The target was a peptidyl-prolyl cis-trans isomerase from Burkholderia multivorans, an enzyme of the kind that speeds rotation about the peptide bond preceding proline. Its site combined an aromatic pocket with a rim of glycine-rich loops and scattered charges, and the binder was an antibody Fv. Every structure and binding effect described here was predicted by computation, and none was measured.

Target sequence: MSVITTASGLKYEDLTEGTGAEAQAGQTVSVHYTGWLTDGQKFDSSKDRNDPFAFVLGGGMVIKGWDEGVQGMKVGGVRRLTIPPQLGYGVRGAGGVIPPNATLVFEVELLAV

Starting design: VH: EVQLLESGGGLVQPGGSLRLSCAASGFTSDIYIMSWVRQAPGKGLEWVSAIDDRGGSTYYADSVKGRFTISRDNSKNTLYLQMNSLRAEDTAVYYCAKEQFRITYWGQGTLVTVSS VL: DIQMTQSPSSLSASVGDRVTITCRASQSIDDYLNWYQQKPGKAPKLLIYAASYLFSGVPSRFSGSGSGTDFTLTISSLQPEDFATYYCQQNFDLYPWTFGQGTKVEIK

Folding the sequences together gives this model.
Amino acid sequence: MSVITTASGLKYEDLTEGTGAEAQAGQTVSVHYTGWLTDGQKFDSSKDRNDPFAFVLGGGMVIKGWDEGVQGMKVGGVRRLTIPPQLGYGVRGAGGVIPPNATLVFEVELLAV
Amino acid sequence: EVQLLESGGGLVQPGGSLRLSCAASGFTSDIYIMSWVRQAPGKGLEWVSAIDDRGGSTYYADSVKGRFTISRDNSKNTLYLQMNSLRAEDTAVYYCAKEQFRITYWGQGTLVTVSS
Amino acid sequence: DIQMTQSPSSLSASVGDRVTITCRASQSIDDYLNWYQQKPGKAPKLLIYAASYLFSGVPSRFSGSGSGTDFTLTISSLQPEDFATYYCQQNFDLYPWTFGQGTKVEIK
């Protein structure tokens, strides 16, 4: 799969193309995910908690890179998102772990729509 | 989806102590900051204290330093505020707040009244 | 600490009016600005986060704009349920969060 760069600067790559329903804005979607910094440090994973994450896609409940990057995935698919800081946590960072101006890498598996 | 529920408020005399709790439920990222914010009757919102997702860094407003202690129990997904040496000016509704995924979630608040 | 200054402190308006509330930060806070609505006896309700993003379930008549130091909350057509006190809040610093003093919107 080739890496796509969108107009926002988001990069995504489908690691596994799903065969099920397509995720669209306004739907409640369920995912598993893992997130890393660009140096390979994992900072969060729903798999470590065995707790799939559900959210309203495009509803402003997640970082901007997710609301854009999960749209168009199909159930069963796995997508890698490379999220520049302006679509993530910006110049401040987040919590005690995400530094200022961090680019984030996520692998997101779409479980249901 | 994230829900916060405060408890432990009540009436206490000056010099007394109370411990507030905030139970968090719903999805929890490993990346967040939790805060206590208070509002005295008829007044605006005042930040009181914060603790980061690693639990090693705690922060306090000058008005409460040395008297209040923020802590949390990750196994119970619960935030605490131990309030000692309470004064009349500490009378307020105390809100628990959590920032996760750039969203700030608020509880409904618990009233603390410090009066003789 | 970053001081947040709201203007005006209060205003009177009629149903259907366009209402604008401003908030100024003492230093650049990029887009780390939240807007809240609070009614008497209730917790603050998030309206806008990241300066301009509408929180889930908030009516589209609410909008936010600005970046850096100057921010605006706009209600395009005021409704009876919108009479409340509005607060801006910076979360550019992890601590302390600081709030504007509030803007009370009253029936004219």

Numbering runs sequentially along each chain, without an antibody numbering scheme. Binder residues carry HC or LC for the heavy or light chain, and unprefixed residues belong to the target. Each mutant was made from, and compared with, the working design, meaning the best one so far.

HC p.Arg102His was predicted to impair binding severely. The arginine, in CDR-H3, had packed against Tyr89, whereas histidine only grazed the loop from Gly60 to Ile63. The shorter side chain probably lacked the reach to fill the same space, and the starting design was kept.

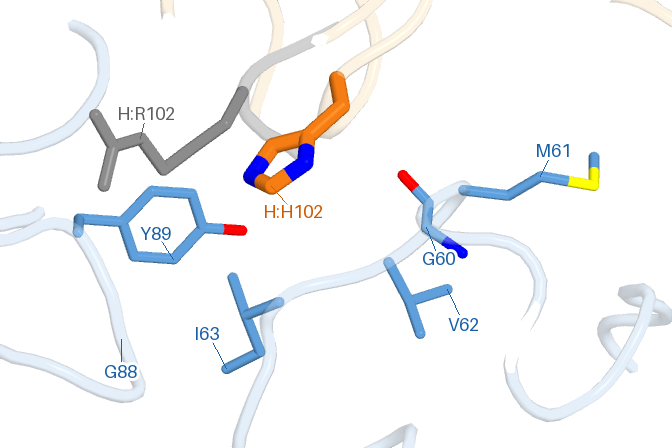
HC p.Arg102His beside Gly60 to Ile63 and Tyr89, with the old side chain gray, the new one orange and target residues blue. In every panel, a dashed line is a polar contact in that particular model; only those that persist from model to model count as bonds in the text.

Next door, HC p.Phe101Trp was predicted to improve binding. Phenylalanine had rested on Phe53 and Val62; tryptophan kept both and also reached Tyr33 and Trp66, suggesting that the larger ring filled the aromatic pocket more completely. HC Thr28 gained a backbone hydrogen bond to Tyr33 as well. This became the working design, in which HC Arg102 lay against Met61 and Val62.

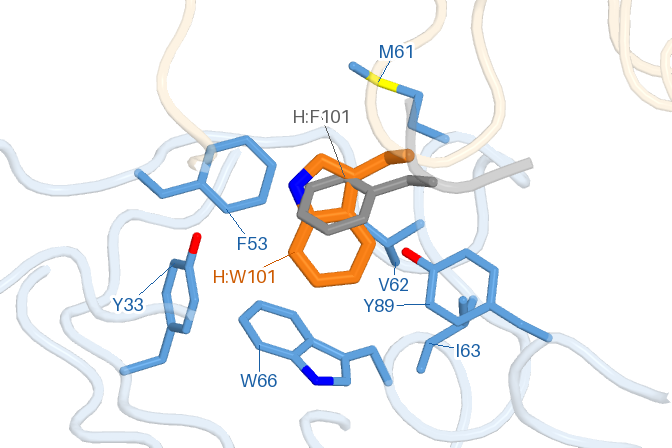
HC p.Phe101Trp among Tyr33, Phe53, Val62 and Trp66.

With HC p.Asp30Leu, in CDR-H1, predicted affinity was lower. Leucine preserved the packing and backbone hydrogen bond with Asp44, but could not form the aspartate's salt bridge to Arg49. HC Thr28 also lost its hold on Tyr33 and Phe53. The salt bridge was apparently worth more than any relief from removing a negative charge beside Asp44.

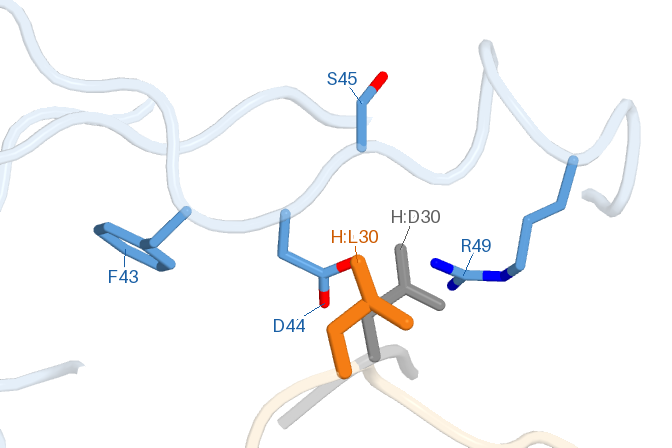
HC p.Asp30Leu near Asp44 and Arg49.

The double mutant HC p.Arg102His/LC p.Tyr32Asp was expected to hurt. Histidine retained the main-chain hydrogen bond with Met61 and added bonds to the Gly60 and Val62 backbone, but no longer packed on Val62. In CDR-L1, the tyrosine had lain against Arg92, and aspartate found no steady partner despite its complementary charge. Either loss of packing could have contributed.

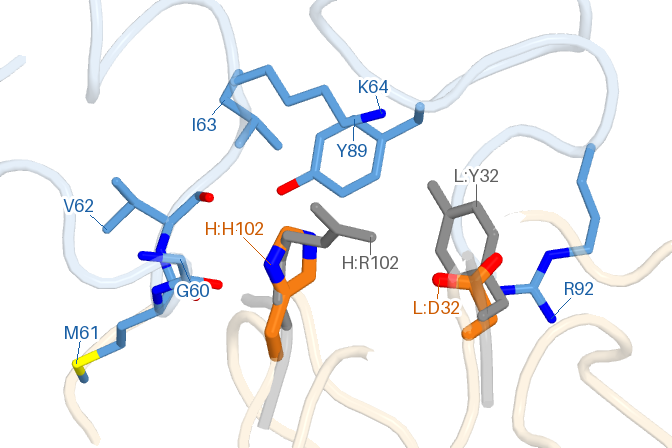
HC p.Arg102His/LC p.Tyr32Asp with Gly60, Met61, Val62 and Arg92.

HC p.Trp101Gly/LC p.Leu94Pro was predicted to destabilize the complex greatly. Glycine gave up all of the tryptophan's pocket contacts, and proline in CDR-L3 lost the leucine's packing on Arg92 and Ala94. The Fv shifted, separating HC Asp30 from Asp44 and Arg49. An emptied pocket was a plausible cause, though the proline's share could not be separated.

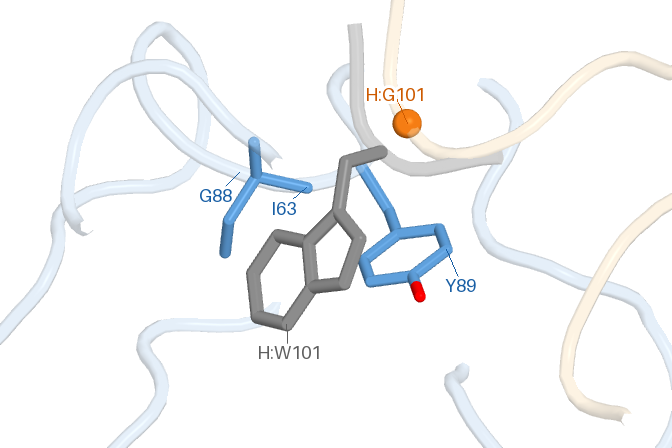
HC p.Trp101Gly near Ile63, Gly88 and Tyr89, with the old binder laid onto the new pose.

Predicted affinity was lower for HC p.Ile33Ala/HC p.Trp101Phe. The isoleucine in CDR-H1 had made no steady target contact, and alanine merely brushed Gly95. The restored phenylalanine reached Phe53, Val62 and Trp66 but missed Tyr33. That agreed with the earlier preference for tryptophan, although the alanine may also have mattered.

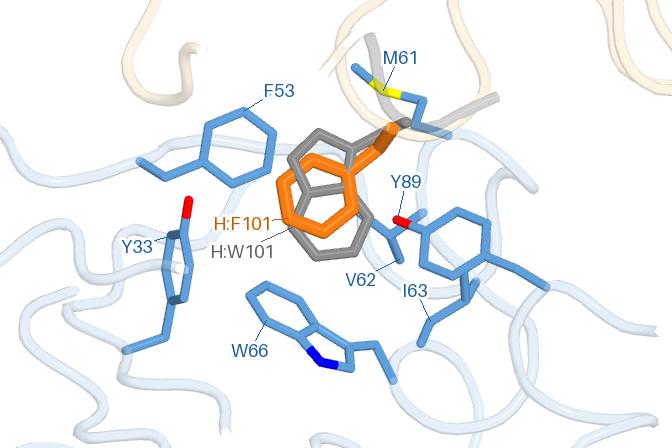
HC p.Trp101Phe with Tyr33, Phe53, Val62 and Trp66.

The framework mutation LC p.Tyr49Glu was expected to hurt badly. Tyrosine had hydrogen-bonded to the Gly59 backbone and covered Gly60 and Met61, while glutamate hardly met Gly60. LC Tyr53 also left Gly59, and HC Arg102 lost its packing on Met61. Glycine-rich loops expose backbone on which a flat ring can lie, and a flexible carboxylate was presumably a poor substitute.

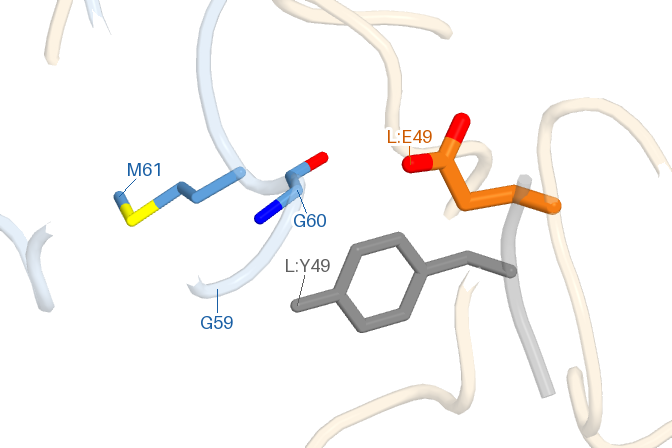
LC p.Tyr49Glu beside Gly59, Gly60 and Met61.

For HC p.Ile103Pro/LC p.Tyr32Glu, predicted affinity was much lower. Proline in CDR-H3 actually packed on Met61, which isoleucine had only skimmed, but neighbouring HC Arg102 lost its main-chain hydrogen bond to that residue. Glutamate, like aspartate before it, failed to replace the tyrosine's contact with Arg92. A constrained loop, the missing ring or both might have been responsible.

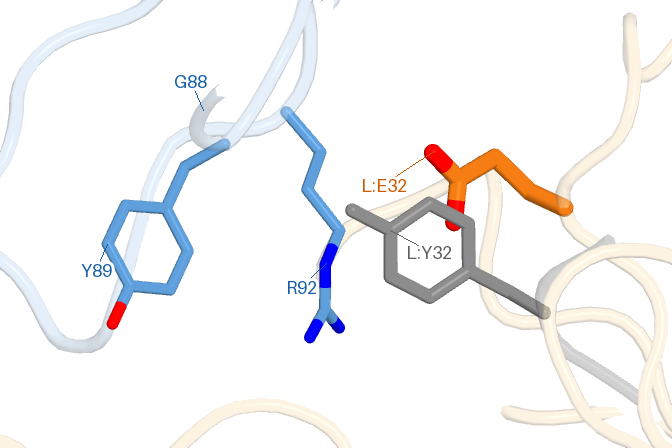
LC p.Tyr32Glu near Gly88, Tyr89 and Arg92.

LC p.Asp93Glu, in CDR-L3, was predicted to impair binding. Both acids made only glancing contact with Arg92, so the extra methylene bought no salt bridge. Adjacent LC Leu94 lost its packing on Ala94, but the contacts otherwise explained little.

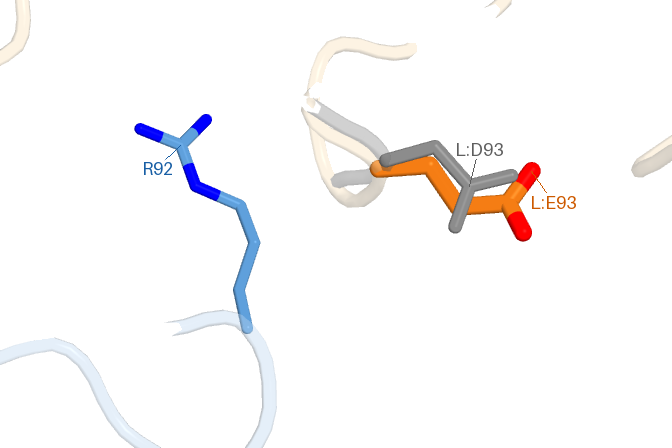
LC p.Asp93Glu near Arg92.

HC p.Asp30Trp was predicted to destabilize the complex markedly. Tryptophan abandoned Asp44 and Arg49 to pack on Phe53 and Trp66 and hydrogen-bond to Tyr89. CDR-H1 rearranged its bonds, with HC Thr28 losing those to Tyr33 and Arg49 and HC Ser29 losing its bond to Asp44. The new aromatic contacts evidently did not repay the disruption of this polar network.

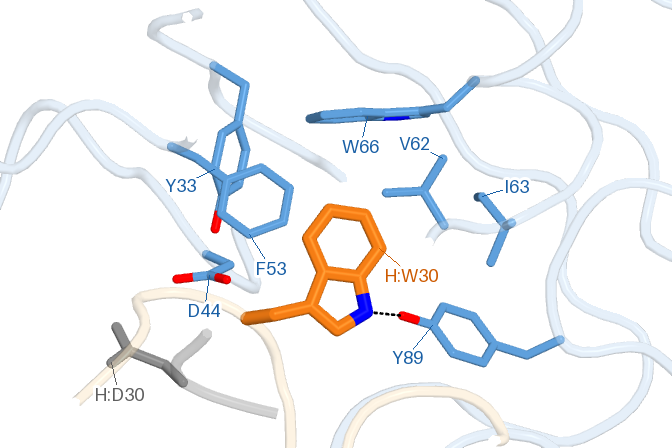
HC p.Asp30Trp with Asp44, Phe53, Trp66 and Tyr89, with the old binder laid onto the new pose.

Predicted affinity was far lower with HC p.Arg102Thr. Threonine hydrogen-bonded to the Gly60 and Met61 backbone and still touched Val62, but lost the arginine's packing on Met61; LC Leu94 also came off Ala94. Taken with the histidine mutants, this suggested that short polar groups could not replace arginine's long side chain, even when they made hydrogen bonds.

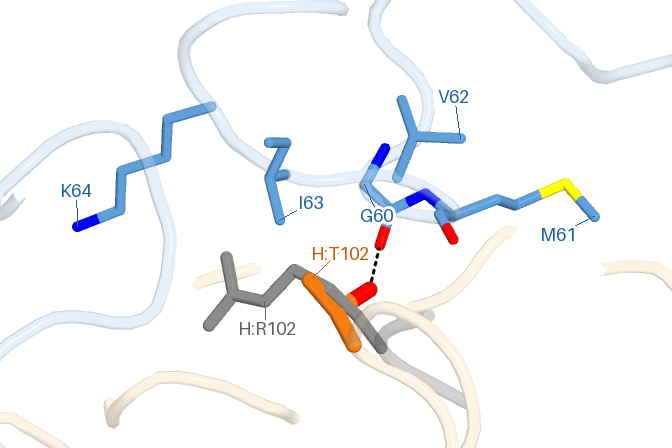
HC p.Arg102Thr alongside Gly60, Met61 and Val62.

HC p.Tyr32Leu was expected to hurt. This CDR-H1 tyrosine had scarcely reached Gly95, and leucine made no steady contact. The losses lay elsewhere, between HC Thr28 and Tyr33, HC Asp52 and Gly96, and LC Leu94 and Ala94, so the ring may have served to brace the binding loops.

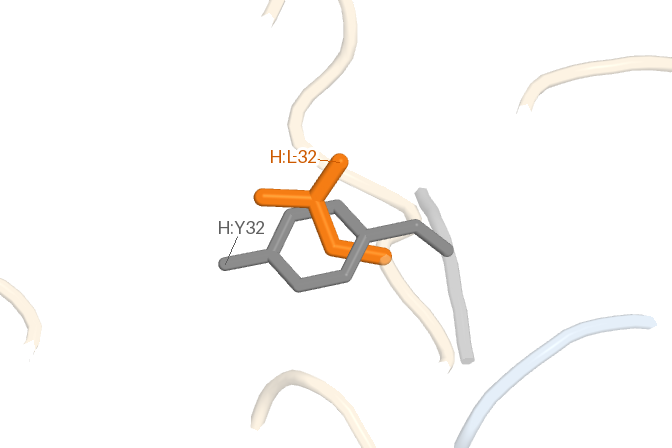
HC p.Tyr32Leu, with no target residue close enough to be drawn.

In CDR-H2, HC p.Asp53Gly was predicted to impair binding substantially. Aspartate had packed against Gly95, which glycine only just reached. Farther away, HC Thr28 lost its bonds to Tyr33 and Arg49 and its packing on Phe53. A more flexible CDR-H2 might have unsettled CDR-H1, since the local loss alone seemed small for such an effect.

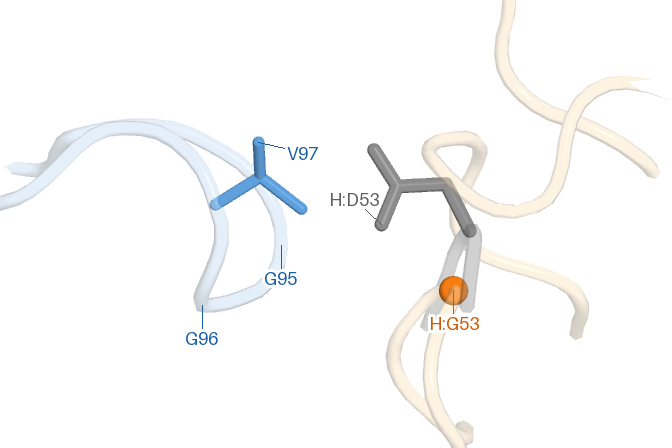
HC p.Asp53Gly beside Gly95, Gly96 and Val97.

HC p.Trp101Val/HC p.Arg102Thr gave a much lower predicted affinity. The model could not place this Fv reliably, so no new contacts could be read. The mutations removed both the pocket-filling ring and the side chain lying along Met61 and Val62. Threonine had already been costly alone, leaving the valine's contribution uncertain.

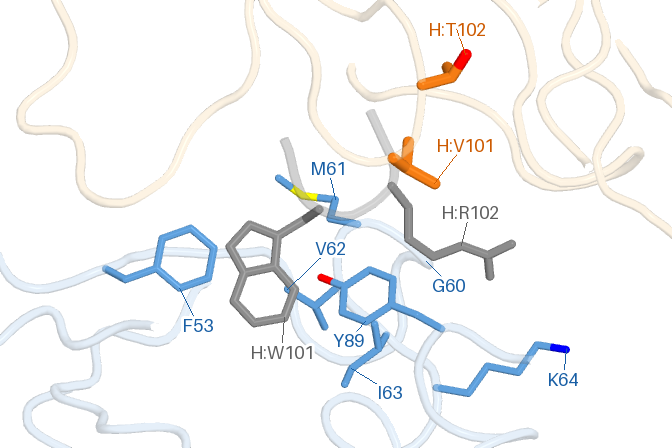
HC p.Trp101Val/HC p.Arg102Thr laid onto the earlier design's pose, near Phe53, Met61 and Val62.

HC p.Ile31Val/LC p.Phe92Tyr was predicted to stabilize the complex. Valine in CDR-H1 kept the isoleucine's hydrophobic contacts with Phe43, Ala94 and Ile98 but no longer pressed on Asp44. Tyrosine in CDR-L3 packed on Val91 as phenylalanine had. Less crowding near Asp44 was one possibility, but the contacts offered no clear explanation and neither mutation was tested alone. Both entered the working design, where HC Asp30 also hydrogen-bonded to the Ser45 backbone.

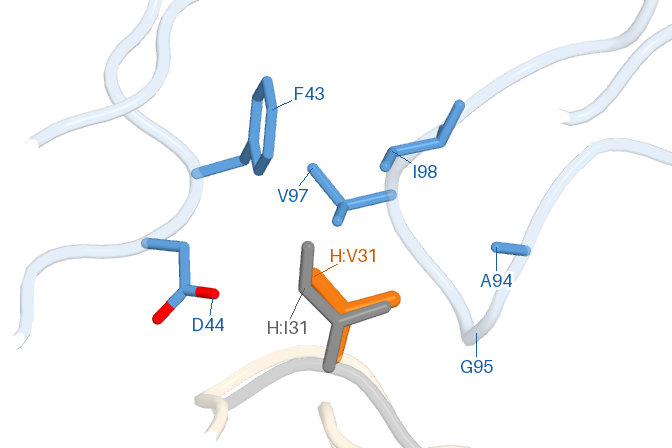
HC p.Ile31Val among Phe43, Asp44, Ala94 and Ile98.

HC p.Asp30Gly/LC p.Tyr32Trp was expected to hurt considerably. Tryptophan packed on Tyr89 and Arg92, which the tyrosine had only brushed in this background. Glycine, however, surrendered the Arg49 salt bridge and the bonds to Asp44 and Ser45, and HC Thr28 lost its contacts with Tyr33, Arg49 and Phe53.

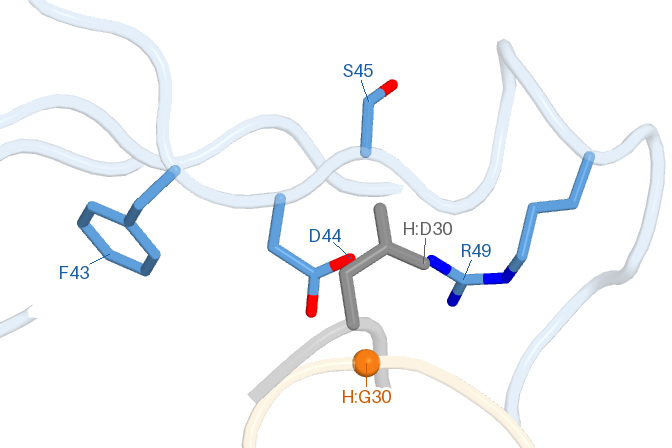
HC p.Asp30Gly from the double mutant, near Asp44, Ser45 and Arg49.

On its own, HC p.Asp30Gly was predicted to impair binding severely. Glycine again made little contact with Asp44 or Arg49, HC Thr28 lost its backbone bonds, and HC Ser29 lost its bond to Asp44. This mutation was therefore enough to account for the double mutant's large setback, leaving the value of LC Trp32 unresolved.

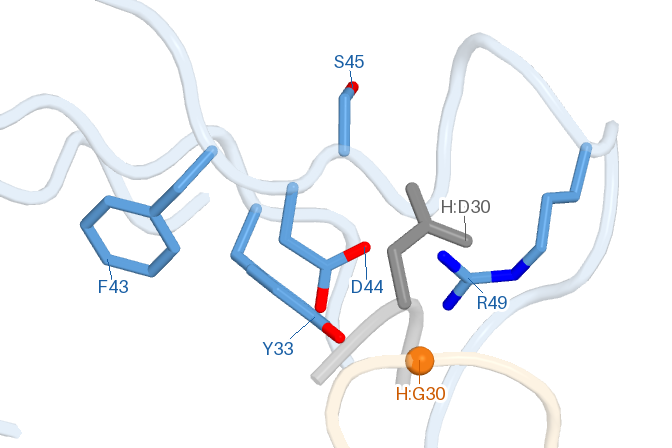
HC p.Asp30Gly alone, with Tyr33, Asp44, Ser45 and Arg49.

The best design overall carried HC p.Ile31Val/HC p.Phe101Trp/LC p.Phe92Tyr. Its predicted affinity was much higher than that of the starting design, and its interface was modelled with confidence.

Final design: VH: EVQLLESGGGLVQPGGSLRLSCAASGFTSDVYIMSWVRQAPGKGLEWVSAIDDRGGSTYYADSVKGRFTISRDNSKNTLYLQMNSLRAEDTAVYYCAKEQWRITYWGQGTLVTVSS VL: DIQMTQSPSSLSASVGDRVTITCRASQSIDDYLNWYQQKPGKAPKLLIYAASYLFSGVPSRFSGSGSGTDFTLTISSLQPEDFATYYCQQNYDLYPWTFGQGTKVEIK

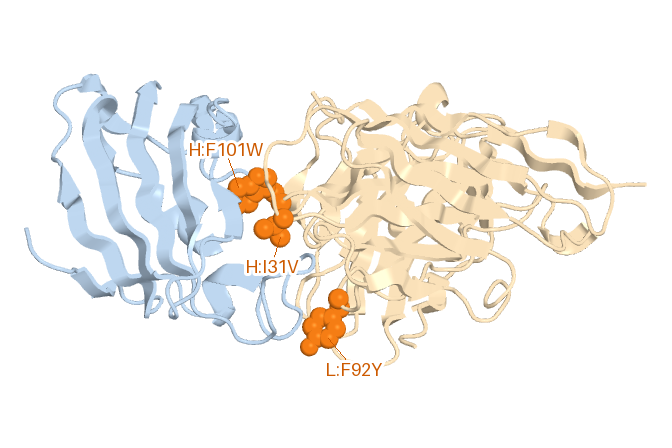
The final complex, with the target pale blue, the binder pale orange and side chains that differ from the start as orange spheres.

The predictions favored a large aromatic at HC 101, with tryptophan spanning Tyr33, Phe53, Val62 and Trp66. At the rim they favored aspartate at HC 30, paired with Arg49 within the CDR-H1 hydrogen-bond network; leucine, tryptophan and glycine all did worse. The loop from Gly59 to Val62 was best served by the long arginine at HC 102 and the flat tyrosine at LC 49, while Gly95 suited aspartate at HC 53 better than glycine. Valine at HC 31, against Phe43, Ala94 and Ile98, and tyrosine at LC 92, against Val91, were supported only as a pair. Salt bridges from HC Glu99 to Arg92 and LC Asp31 to Lys64 were present in the final model but went untested.

The predictions argued against shortening the CDR-H3 side chains at HC 101 and 102, putting glycine at HC 30 or 53, and trading interface tyrosines for acids, although the acids at LC 32 were tried only in combination. They also favored leaving HC Tyr32 and LC Asp93 alone, slight as their direct contacts were. Across the run, new contacts did not make up for disturbing the pocket or the network around Asp44 and Arg49.